# Side-chain chemistry at a nanobody interface with a Comamonas DUF4124 protein

A surface rich in charged side chains poses a difficult problem for a binder, because each charge it covers gives up water and needs something in return. The site considered here, on a DUF4124 domain-containing protein from Comamonas, mixes acidic and basic residues with glycine, proline and cysteine across strands and loops. All structures and binding outcomes below are computed, and none of the nanobodies has been made or assayed.

Target sequence: MSMNKALCIAAAVLAICHNASASNWESCDLKVQVRDRQSNRAELQTRVIEAKPQAQAECPQPGSALSFRPETEDYQSELPRRQWPSPGKTVNVRYRYLDGECKERGPCRIQHYSPVPR

Starting nanobody: QVQLQESGGGLVQPGGSLRLSCAASGFTFSNYWMSWVRQAPGEGREWVSVITATRGRTYYVDSVKGRFTIARDNVKNTLYLLMDSLKSDDTAVYYCAKLVLDGPRWTVDYWGQGTQVTVSS

Numbering is sequential along each chain and follows no antibody scheme. Each round alters the running best and is compared with it.

## CDR1, CDR2 and the target loop at E58

Round 1 introduces A53R in CDR2, and predicted affinity is higher. The alanine only grazes target E58, whereas the arginine lies against it and hydrogen-bonds to it through the binder's backbone. Binder T54 gives up its own contacts with E58, and binder R55 loses a salt bridge to target E26. A long, positive side chain beside the acidic loop plausibly outweighs these losses. A53R is carried forward.

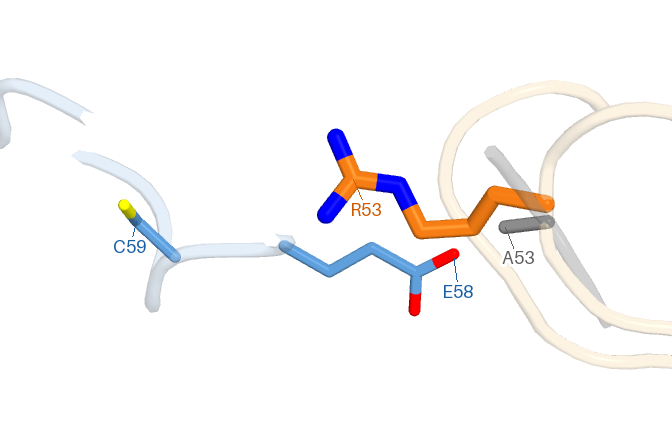
A53R beside target E58 and C59, with the old side chain in gray, the new one in orange and target residues in blue. Throughout, dashed lines are the polar contacts of just the one model drawn; only those that persist from model to model count as bonds in the text.

Round 2 combines N31T and W33L in CDR1 with R53T, and computed binding goes down sharply. In the running best, N31 rests on target Q61, W33 hydrogen-bonds to target E58 while covering D99 and P107, and R53 also holds E58. The variant cannot be placed reliably on the target. Leucine lacks the indole's breadth and hydrogen-bond donor, but the loss cannot be assigned to any one change.

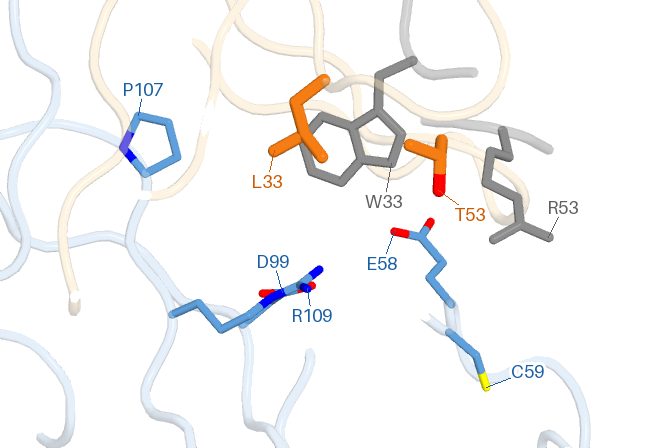
W33L and R53T with target E58, C59, D99, P107 and R109.

## Along the target strand from P107 to Q111

In round 3, P104S in CDR3 is predicted to be harmless, though it brings no gain and is not kept. Proline and serine make the same main-chain hydrogen bond with the backbone of target R109, which may explain why the side chain matters little here.

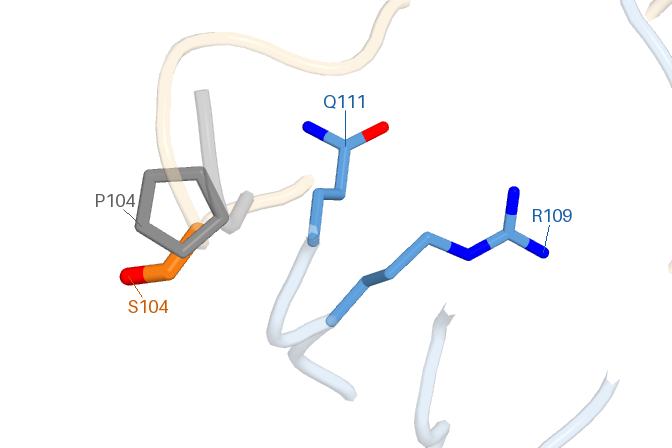
P104S near target R109 and Q111.

The Y59T variant of round 4 is expected to be a much weaker binder. This CDR2 tyrosine lies across target E101 and P107, and with threonine no dependable binding mode emerges. Aromatic rings stack well on proline, and a short, branched side chain probably cannot supply that surface.

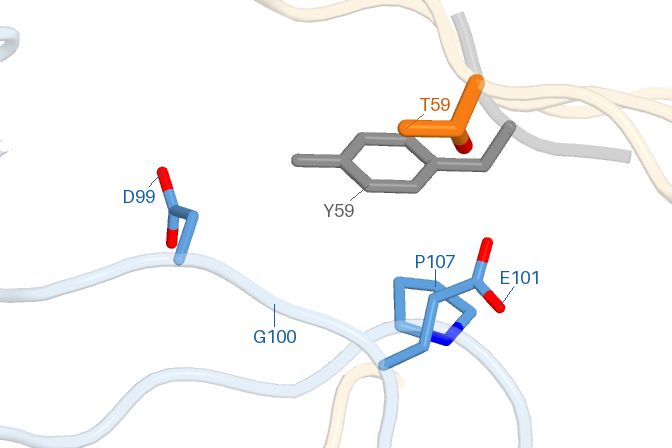
Y59T with target D99, G100, E101 and P107.

Round 5 makes L101E in CDR3, which is computed to be strongly unfavorable. The leucine leans on target R109, while the glutamate variant has no well-defined position on the target. Although glutamate could in principle pair with arginine, the result suggests that nonpolar contact with the arginine's side chain matters more than opposite charge.

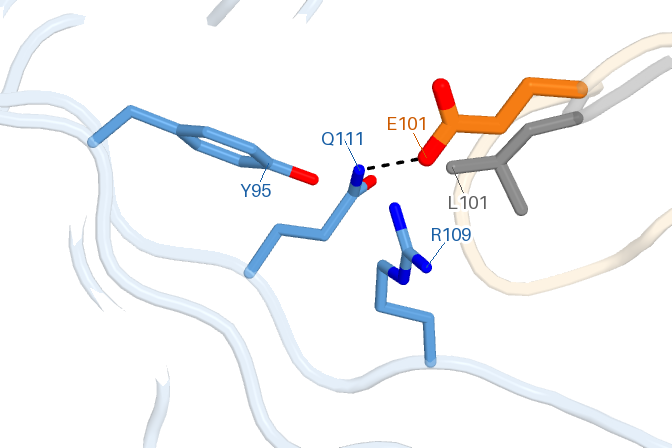
L101E among target Y95, R109 and Q111.

## The CDR2 and CDR3 sides of the interface

With T54F and R57L in CDR2 and G103Q in CDR3, round 6 gives a lower predicted affinity. Beforehand, T54 only brushes target E58, R57 forms a salt bridge with target E26, and the G103 backbone hydrogen-bonds to target Q111. The new contacts are too uncertain to describe. Lost charge pairing, added bulk and the removal of a flexible glycine could each contribute.

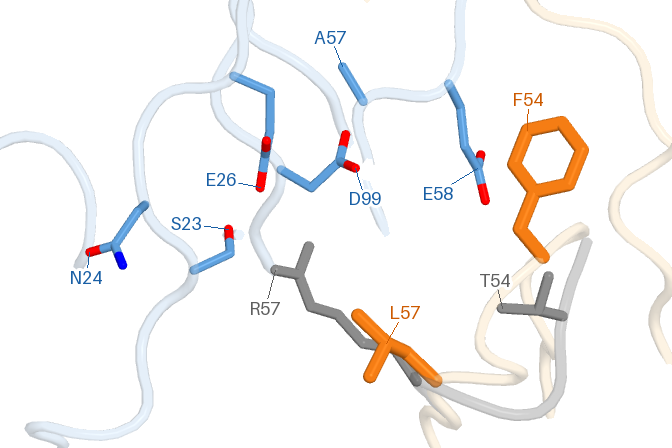
T54F and R57L, laid onto the earlier design's pose, with target S23, N24, E26, A57, E58 and D99.

Round 7 tries L101Y, and computed binding falls steeply. Leucine's contact with target R109 gives way to a complex with no settled geometry. Tyrosine often stacks on arginine, so the ring may simply be the wrong size or shape for this space.

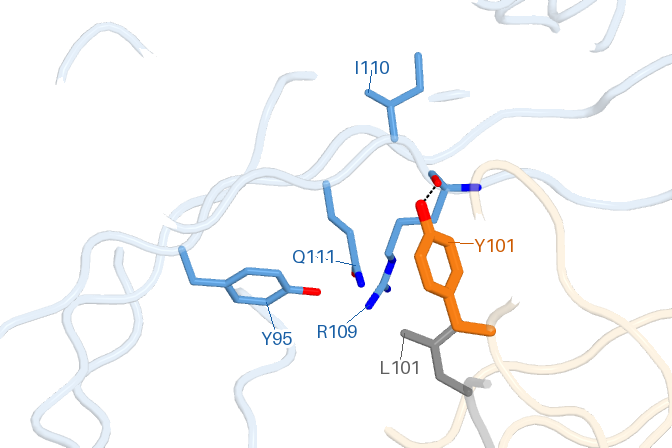
L101Y with target Y95, R109, I110 and Q111.

Round 8 joins R53H to the CDR3 changes L101N and R105T, a set predicted to be very harmful. It replaces the binder residues that lie against target E58, R109 and R105, respectively, and yields no trustworthy arrangement. Threonine removes a positive charge from beside the target's own R105, but any benefit is hidden in the combined result. The running best still carries only A53R.

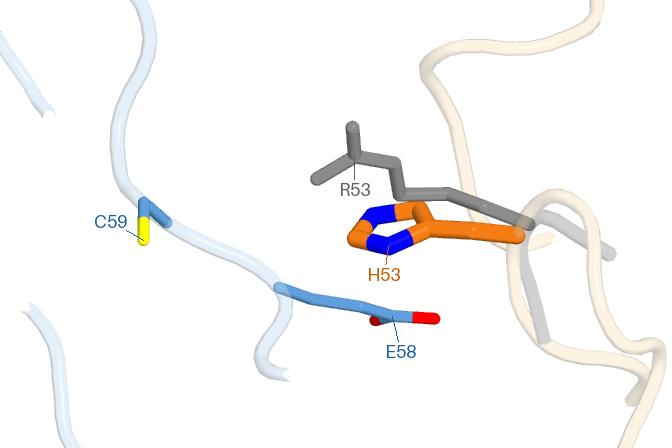
R53H, superimposed on the earlier design's pose, beside target E58 and C59.

In round 9, the binder takes R105F alone and is expected to be a stronger binder for it. Its arginine touches target R105, bringing like charges together. Phenylalanine keeps that contact and also reaches target C102 and C108, while binder L101 gains contact with target Q111. The likely advantage is relief of repulsion together with a nonpolar ring against the cysteines. R105F joins the running best.

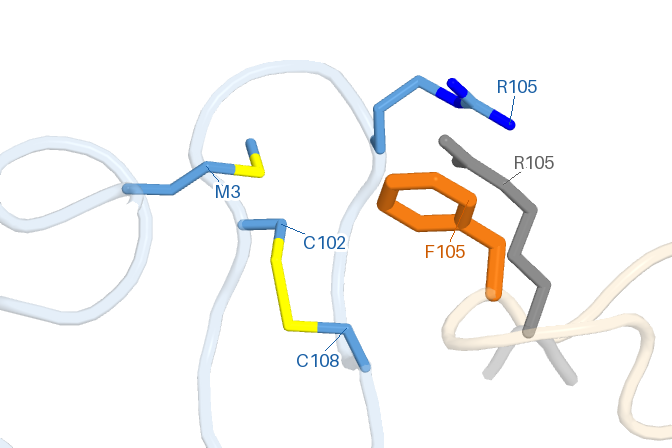
Binder R105F with target M3, C102, R105 and C108.

Round 10 brings R53Y together with L101G and W106L in CDR3, and predicted affinity is far lower. In the running best, R53 engages target E58 and now also the backbone of C59, L101 lies against target R109 and Q111, and W106 covers target P107 and R109. The variant finds no convincing placement. With both the loop and strand contacts altered, the individual costs cannot be separated.

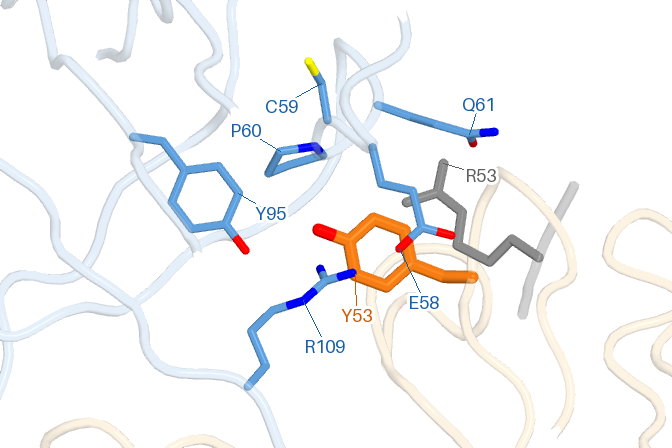
R53Y with target E58, C59, P60, Q61, Y95 and R109.

## Packing against target P107, R109 and Q111

L101V, in round 11, is computed to be highly unfavorable. Valine remains nonpolar, yet no reliable complex results. It is shorter than leucine and branches closer to the backbone, so it may fail to reach across target R109 and Q111.

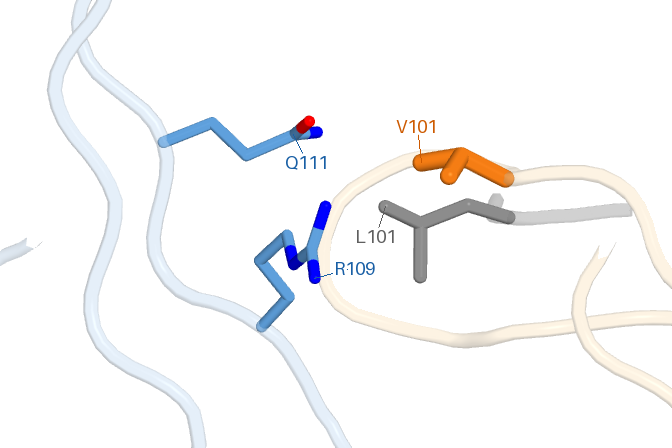
L101V next to target R109 and Q111.

Round 12 makes Y59G, and computed binding goes far down. Glycine removes the ring that covers target E101 and P107, and the nanobody's position becomes uncertain. Taken with the threonine result, this suggests that the tyrosine's broad surface is needed.

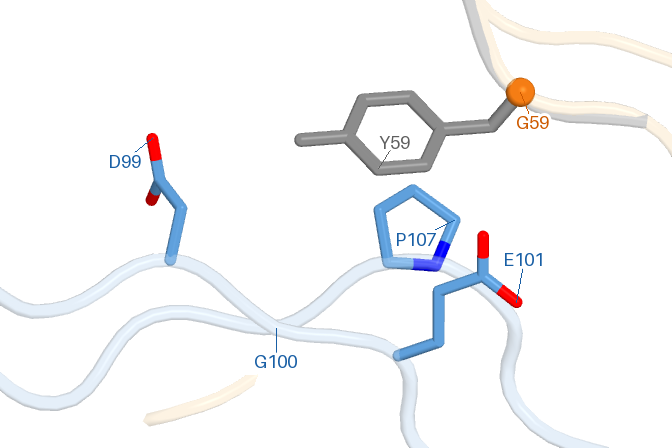
Y59G, laid onto the earlier design's pose, with target D99, G100, E101 and P107.

The round 13 variant, carrying R55Y, Y59K and P104W, is expected to be a far weaker binder. Y55 touches target Q56 as the arginine does, and W104 keeps the backbone bond to target R109 while adding contact with R109 and I110. K59, however, finds no lasting partner in place of target E101 and P107.

The nanobody also shifts. Its T54 regains target E58 and its R57 pairs with target E26, but W33 leaves target P107 and W106 leaves target R109. Loss of Y59 fits the earlier rounds as an explanation, although this round does not isolate it.

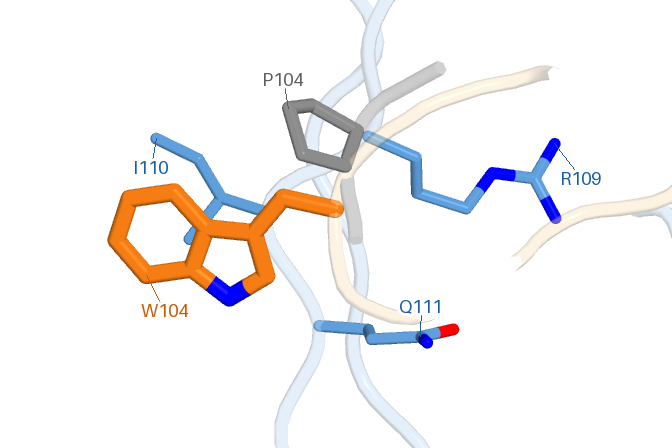
P104W against target R109, I110 and Q111.

## The acidic patch and the neighboring strand

Round 14 restores the starting alanine through R53A, and predicted affinity is lower. Alanine keeps the backbone hydrogen bond to target E58 but loses the packing against it and the bond to the backbone of target C59. Binder T54 and R55 recover their contacts with target E58 and E26, apparently without making up the difference. The advantage of arginine therefore seems to lie in its side chain, and R53 stays.

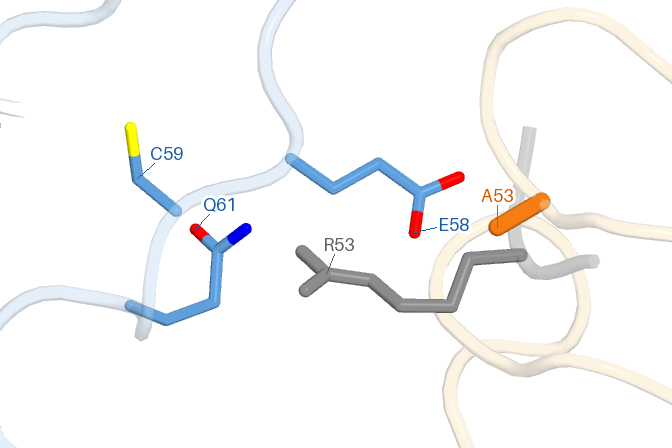
R53A with target E58, C59 and Q61.

In round 15, L101I is predicted to be severely harmful. Leucine's contacts with target R109 and Q111 have no clear counterpart, since the variant cannot be positioned with confidence. Isoleucine has the same atoms with the branch moved toward the backbone. Alongside glutamate, tyrosine and valine, it points to a requirement for leucine's particular shape.

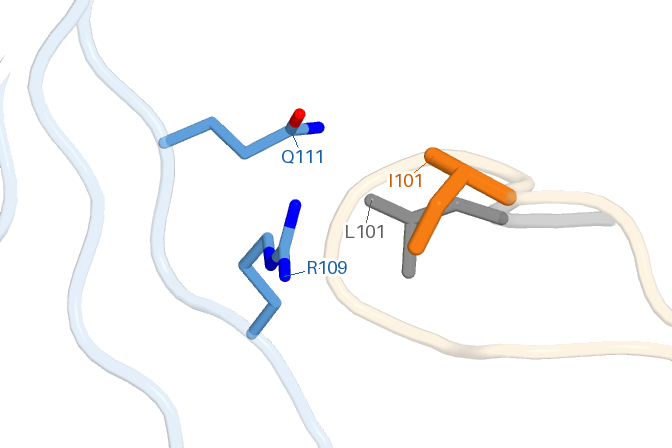
L101I, superimposed on the earlier design's pose, near target R109 and Q111.

Round 16 combines T52S and R57K in CDR2 with P104S, and computed binding goes up. R57 has no stable partner in the running best of round 9, whereas K57 forms salt bridges with target E26 and D99 and lies against D99. S104 retains the main-chain bond to target R109 and adds a side-chain bond to that backbone. Binder position 52 only skims target E58 either way. Elsewhere, binder N31 gains a hydrogen bond to target Q61, and W33 loses contact with target P107.

Lysine's fit between the acids is an attractive explanation, especially as P104S alone is neutral in round 3, but no variant tests it separately. All three changes are carried forward.

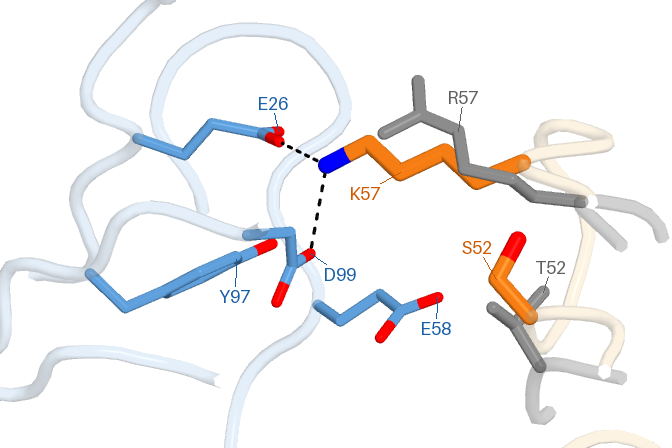
R57K and T52S with target E26, E58, Y97 and D99.

Round 17 makes R53Y on its own, a change computed to be very unfavorable. Tyrosine still touches target E58, but the hydrogen bonds to E58 and C59 disappear. Binder W33 also loses its packing against target E58 and D99, and L101 parts from target Q111. A rigid ring may unsettle the surrounding interface, which would explain why it costs more than alanine.

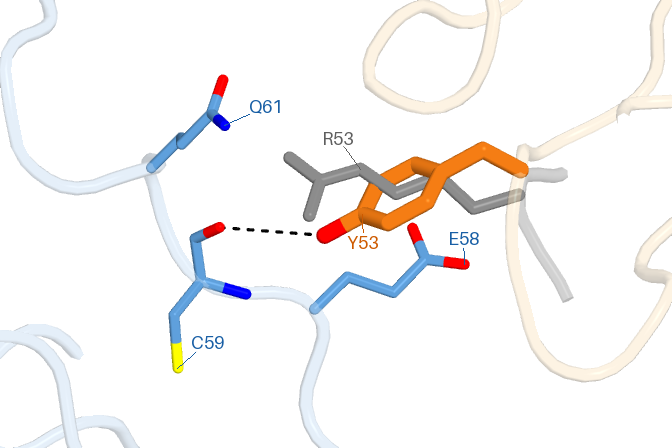
R53Y beside target E58, C59 and Q61.

With V50M in CDR2, round 18 leaves predicted affinity about the same. Both side chains rest on target P107, and the longer methionine reaches no new partner. The running best keeps valine.

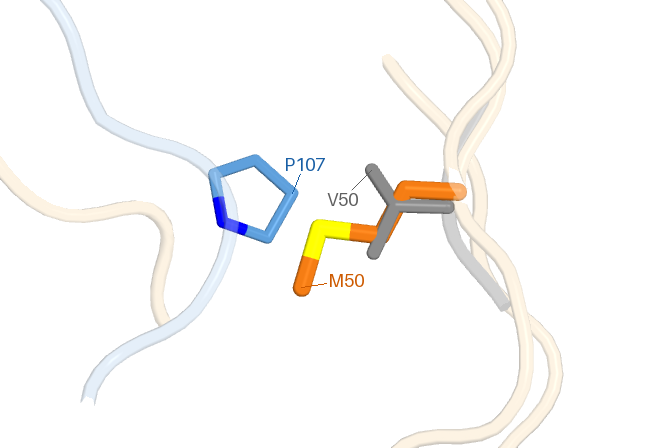
V50M next to target P107.

## The interface as a whole

The best design overall is that of round 16, carrying T52S, A53R, R57K, P104S and R105F. It is expected to be a much stronger binder than the starting nanobody, although its modelled interface is only moderately certain.

Final sequence: QVQLQESGGGLVQPGGSLRLSCAASGFTFSNYWMSWVRQAPGEGREWVSVISRTRGKTYYVDSVKGRFTIARDNVKNTLYLLMDSLKSDDTAVYYCAKLVLDGSFWTVDYWGQGTQVTVSS

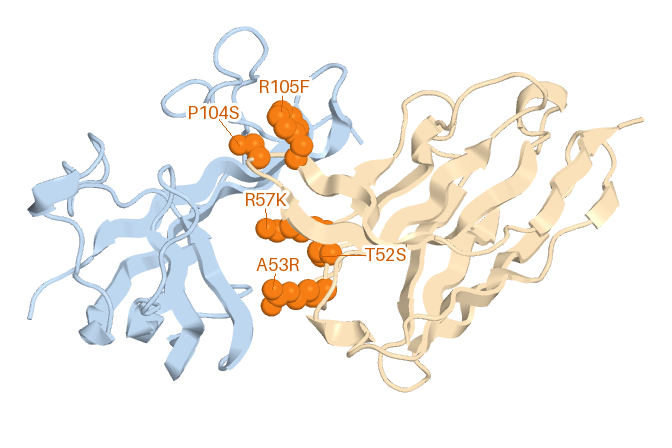
The whole final complex, with the target in pale blue, the binder in pale orange and side chains that differ from the start as orange spheres.

On the acidic side of the site, the predictions favor long, flexible, positive side chains. Arginine at binder position 53, against target E58 and C59, has direct support. Lysine at 57, between target E26 and D99, is supported only as part of a combination. Binder N31 and W33 add hydrogen bonds nearby, though neither is changed alone.

Along the strands, the predictions favor closely fitted nonpolar surfaces: tyrosine at binder position 59 over target P107, leucine at 101 against target R109 and Q111, and phenylalanine at 105 beside the target's cysteines and R105. Binder W47 and W106 extend this packing, while G103 and S104 supply backbone hydrogen bonds. Binder position 50 accepts valine or methionine, and 104 accepts proline or serine.

The changes to avoid, according to the same predictions, are a small side chain at binder position 59, alanine or tyrosine at 53, a return to arginine at 105, and replacement of L101, even by residues as similar as valine and isoleucine.